# Tuning a nanobody against a Puia dinghuensis protein

The target, a T9SS C-terminal target domain-containing protein from Puia dinghuensis: MVTVYPNPFYNTISVSAAETFTHLILTSEQGVALWAKEYPGGITNTQIPVSGLPQGLYYLTIDGVTFKLLKN

The starting binder, a 122-residue nanobody: EVQLQASGGGFVQPGGSLRLSCAASGATSDQYISGWFRQAPGKEREFVSAILTLGGTRHYYADSVKGRFTISRDNSKNTVYLQMNSLRAEDTATYYCAWGPGIYPGSESGYWGQGTQVTVSS

Residues are numbered sequentially along each chain. All structures and outcomes here are computed predictions, untested by experiment.

The target's site has a greasy centre (I25, V32, A33, L34, W35, A36), flanked by H23, K37 and E38 and by a loop carrying S51, G52 and L53. The binder's I33 and L52 cover the centre, while its P101 and I103 form backbone hydrogen bonds with the target's strand. Each step mutates the running best, initially the starting binder.

1. For L54→P with Y104→R, predicted binding is much lower. In CDR2, L54 rests against the target's H23 and A36 through E38. In CDR3, Y104 lies against target L34, G52 and L53 and hydrogen-bonds to the S51 backbone. The variant cannot be placed reliably, so lost nonpolar contact is only a plausible cause.

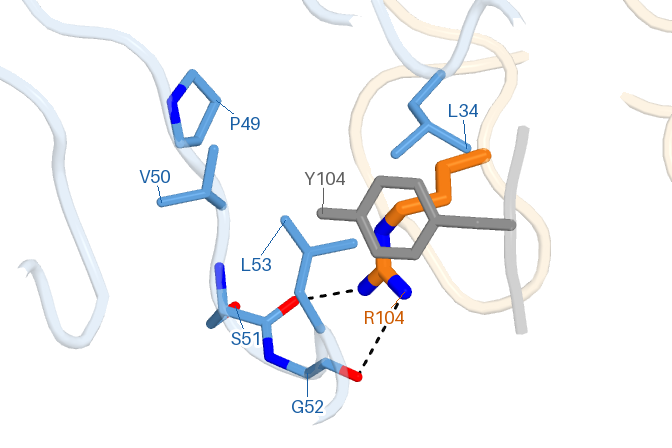
Y104→R near target L34, S51, G52 and L53, with the old side chain gray, the new one orange and target residues blue. Here and below, any dashes link polar atoms that lie close in one sampled model; the description keeps to bonds found in a majority of the models.

2. The pair L54→W and P101→F seems to hurt modelled binding. Tryptophan adds target L24 and I25 to leucine's contacts, while F101 in CDR3 keeps its backbone bond but trades target W35 for K37. Binder S109 gains a hydrogen bond to target W35, but binder Y32 and I33 lose strand contacts, perhaps displaced by the bulkier rings.

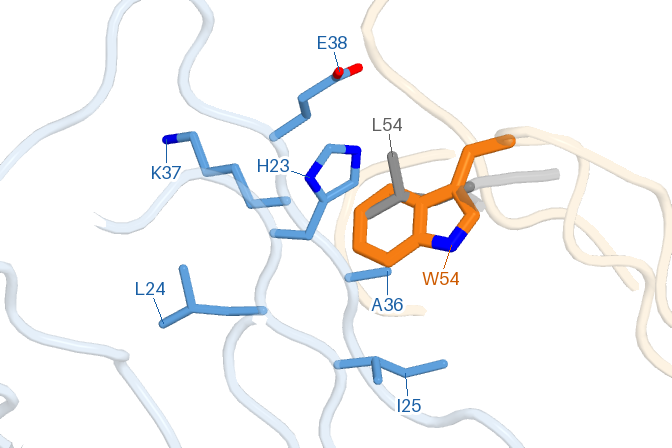
L54→W beside target H23, L24, I25 and A36 through E38.

3. The likely effect of I103→M with Y104→M is that binding gets much weaker. Position 103 keeps its backbone bond to target L34. M104 touches target W35 and L53 but gives up L34, G52 and the S51 hydrogen bond, and binder L54 also loses contacts. A flexible chain may be a poor substitute for a flat ring with a hydroxyl.

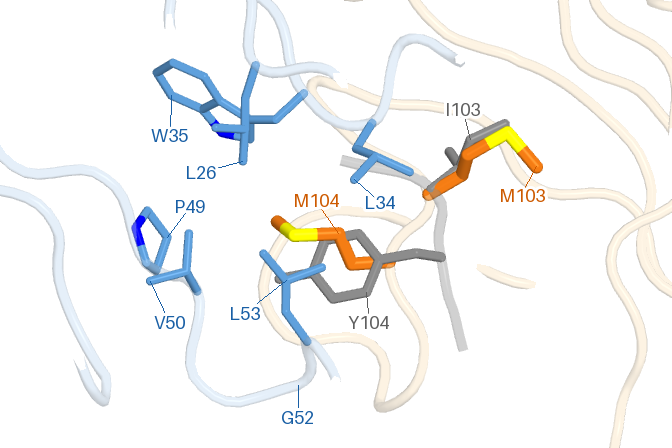
I103→M and Y104→M with target L34, W35, G52 and L53.

4. In terms of predicted binding, R58→K with G102→F makes the binder far inferior to the running best. R58 in CDR2 has no lasting target contact, and G102 in CDR3 just grazes target L34 and W35. No dependable pose emerges, possibly because the loop needs glycine's small size or flexibility between its backbone bonds.

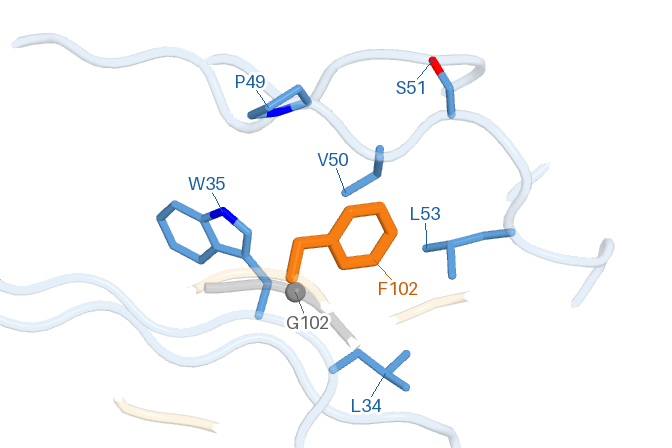
G102→F near target L34, W35 and L53.

5. Here's my read on Y32→R with G110→A: probably a gain in affinity, as modelled. In CDR1, Y32 lies along target A36 through E38 and hydrogen-bonds to E38. Arginine touches only that glutamate and forms a salt bridge with it, while binder L54 picks up target I25. Position 110 in CDR3 has no lasting contact either way, so charge pairing is the tempting explanation, though neither mutation is tested alone. Both are carried forward.

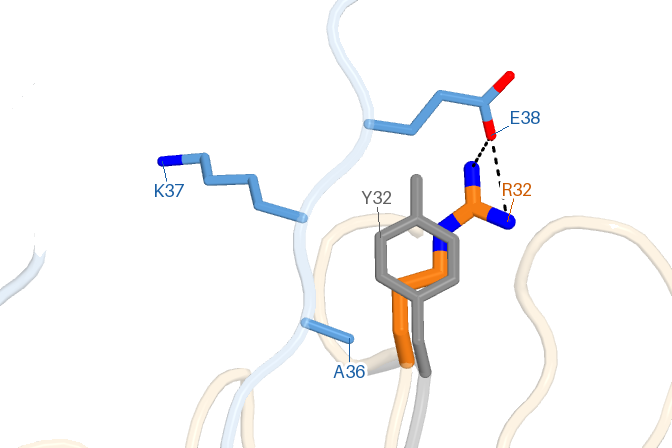
Y32→R beside target A36, K37 and E38.

6. For I33→E with L52→I, computed binding is far lower. I33 in CDR1 covers target A33 through A36, and L52 in CDR2 meets target I25 and A33. The variant's placement is uncertain, but burying a charge on that greasy surface would presumably be costly.

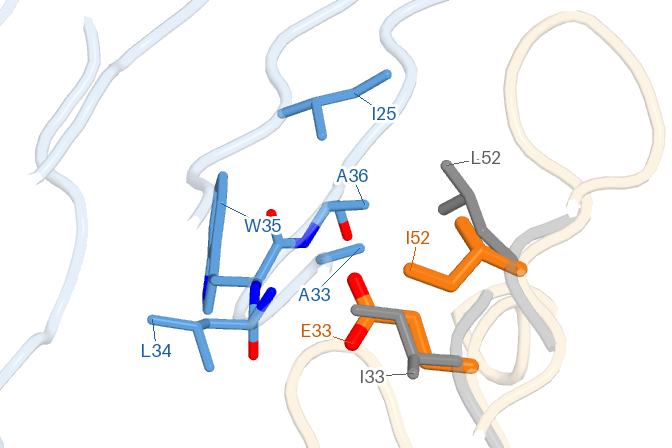
I33→E and L52→I, overlaid on the earlier pose, with target I25 and A33 through A36.

7. Combining Y104→H and E108→Q seems to hurt predicted binding badly. Histidine keeps only target L53, losing L34, G52 and the S51 backbone bond. Position 108 in CDR3 now just brushes target S51, with either side chain. The smaller ring probably cannot span what tyrosine does.

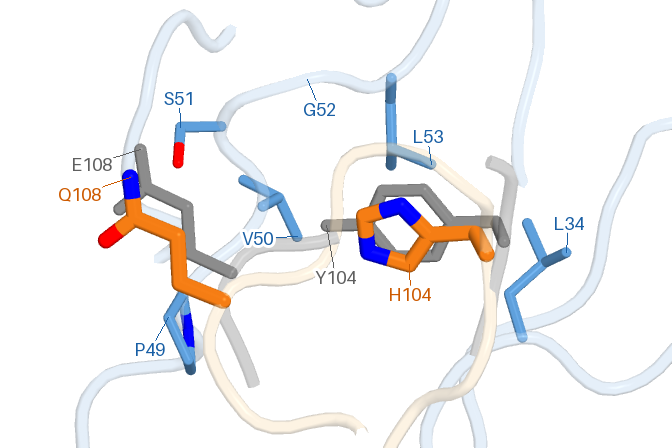
Y104→H and E108→Q near target L34, S51, G52 and L53.

8. The expected effect of L54→K with G106→E is much weaker binding. Lysine brings a charge where leucine meets the target's nonpolar I25 and A36, close to its positive K37. Glutamate brings another where CDR3 skims target S51 and G52. Without a trustworthy pose, either could be responsible.

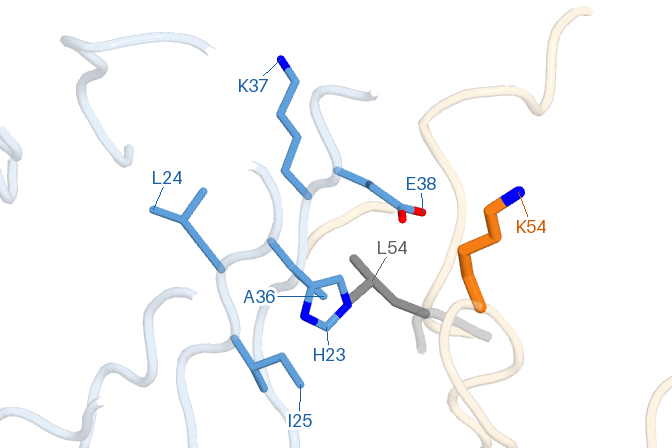
L54→K among target H23, I25, A36, K37 and E38.

9. With L54→M and I103→Y, the binder is predicted to be far inferior to the running best. Methionine keeps leucine's partners. Y103 retains the backbone bond, leans on target L34 and adds a hydrogen bond to the target's A33 backbone. Only the close packing of binder R32 against target E38 is lost, so the contacts don't explain a drop this large.

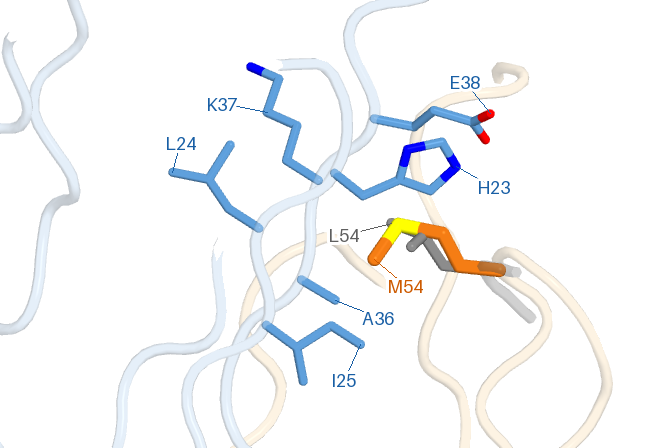
L54→M beside target H23, I25 and A36 through E38.

10. My read on Y104→K with S109→N: probably a large loss in modelled affinity. S109 in CDR3 only skims target W35, whereas Y104 bridges target L34 and the S51 loop. The variant finds no convincing pose, and I suspect the missing ring.

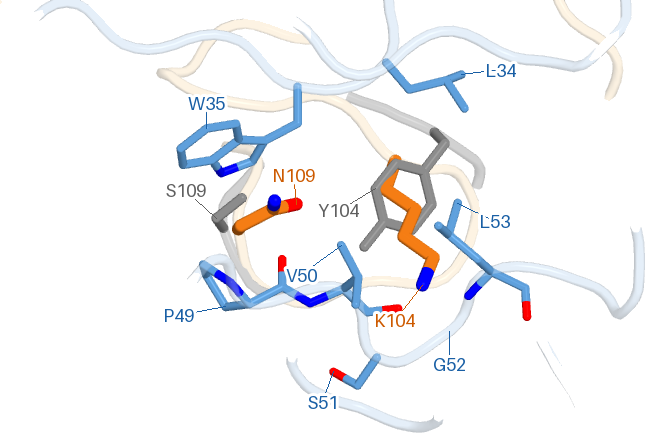
Y104→K and S109→N, overlaid on the earlier pose, with target L34, W35, S51 and L53.

11. For G55→S with Y104→E, predicted binding is much lower. G55 in CDR2 lightly touches target H23. The new contacts are uncertain, but glutamate, like lysine and arginine, seems ill suited to tyrosine's place against the target's leucines.

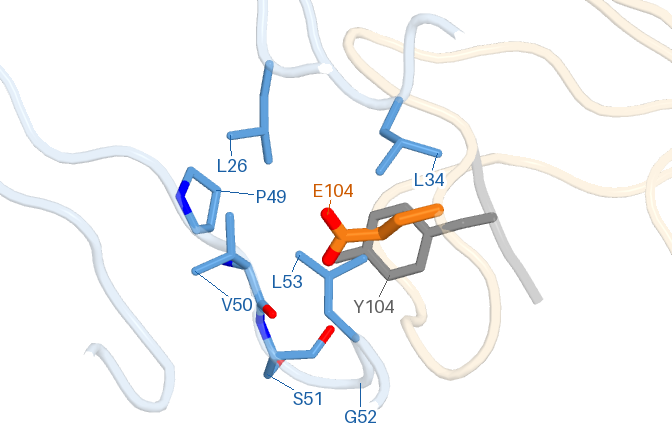
Y104→E, overlaid on the earlier pose, near target L34, G52 and L53.

12. Together, L54→E and G106→S seem to hurt computed binding severely. No reliable complex results. An acid at 54 would sit beside the target's greasy I25 and like-charged E38, and serine might crowd the approach to target G52.

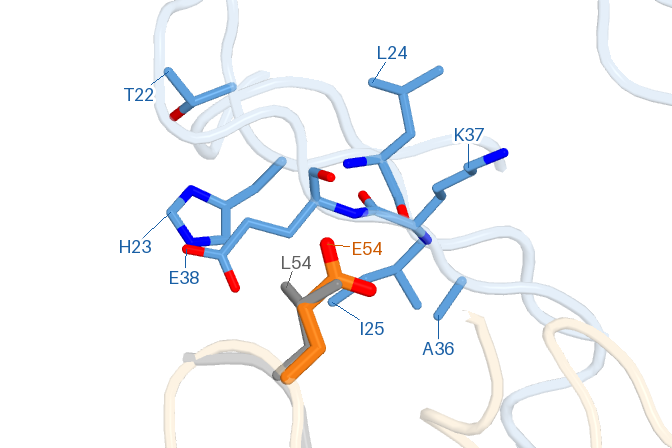
L54→E, overlaid on the earlier pose, with target H23, I25, K37 and E38.

13. The likely effect of I33→V with L54→P is that binding gets far weaker. Both mutations shorten side chains that cover the target's strand around A36, and proline also constrains the CDR2 backbone. Poorer coverage is a guess, since the variant cannot be confidently positioned.

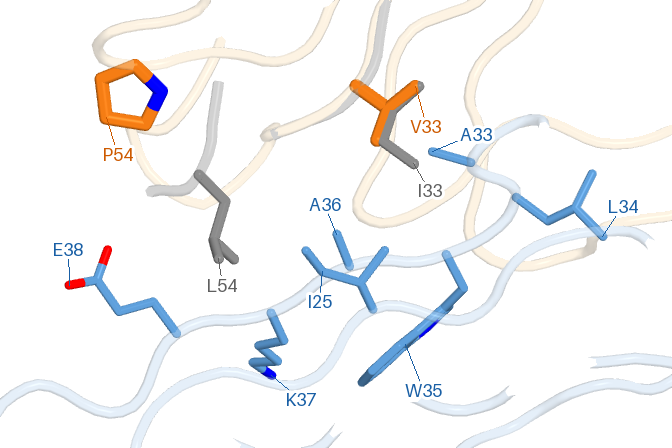
I33→V and L54→P, overlaid on the earlier pose, with target I25 and A33 through E38.

14. In modelled binding, L52→F with G102→M leaves the binder far behind the running best. Both add bulk, one against target I25 and A33, the other beside target L34 and W35. There may be too little room, though no dependable pose confirms it.

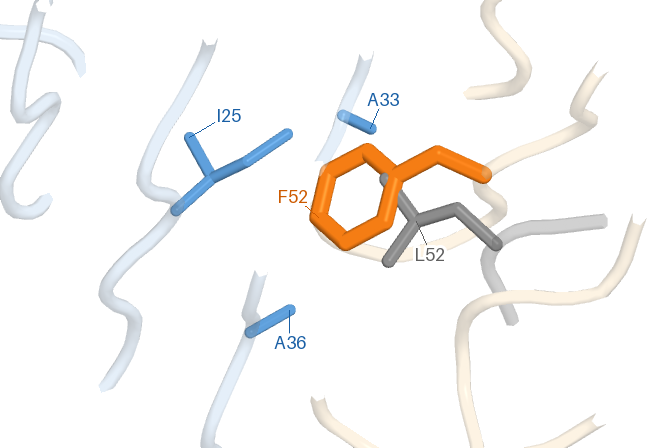
L52→F near target I25, A33 and A36.

15. Here's my read on G106→S with E108→Y: probably a steep fall in predicted affinity. Faint contacts become firmer, with serine against target G52 and tyrosine against target S51. These contacts don't account for the result, a reminder that touching more need not help.

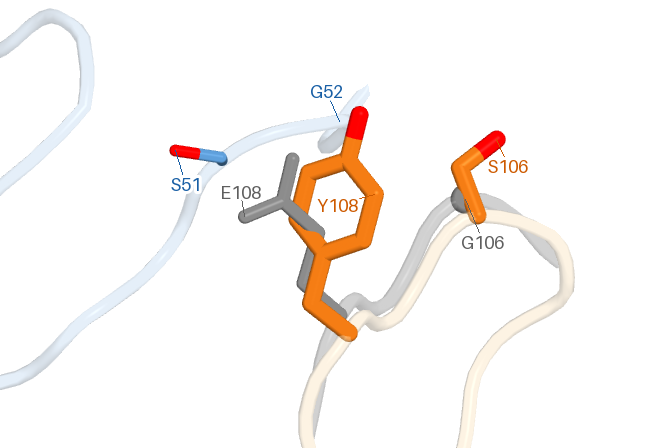
G106→S and E108→Y beside target S51 and G52.

16. For I33→M with P101→V, predicted binding is higher. Methionine covers target A33 through A36, as isoleucine does. Valine keeps target W35 and the backbone bond to A36 while adding K37. Binder R32 loses its packing against target E38 but retains the salt bridge. These moderately sized nonpolar side chains may fit the strand better, though their effects cannot be separated. Both are kept.

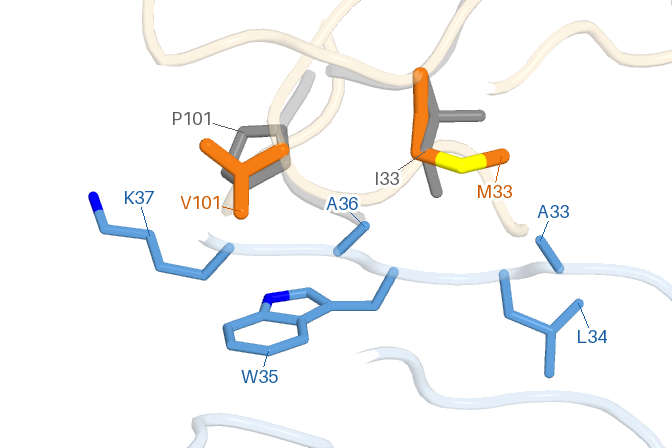
I33→M and P101→V along target A33 through K37.

The overall best carries Y32→R, I33→M, P101→V and G110→A, and is predicted to bind far better than the start, with a confidently modelled interface.

Its sequence: EVQLQASGGGFVQPGGSLRLSCAASGATSDQRMSGWFRQAPGKEREFVSAILTLGGTRHYYADSVKGRFTISRDNSKNTVYLQMNSLRAEDTATYYCAWGVGIYPGSESAYWGQGTQVTVSS

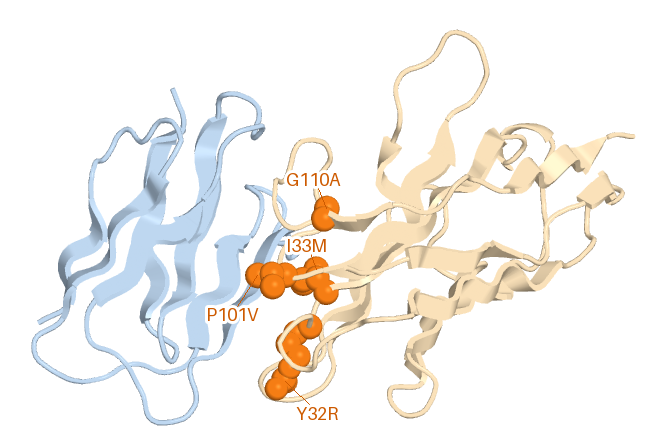
The final complex, with the target pale blue, the binder pale orange and side chains that differ from the start as orange spheres.

What does this target want? The predictions favor nonpolar side chains over its centre, supplied by binder M33, L52, L54 and V101, with framework F47 and Y60 against target V32. Binder V101 and I103 hold the strand through backbone bonds. At one edge, the favored design pairs charges: binder R32 with target E38, and binder D30 with target K37. At the other, binder Y104 lies against the target's leucines and, like binder E108, hydrogen-bonds to target S51.

The predictions also favor keeping binder L54 and Y104, since every variant replacing either falls behind. They argue against charges at binder positions 33, 54 and 104, added bulk at 52 and 102, and replacing G106. Every mutation comes with a partner, so each of these single-position lessons remains an inference.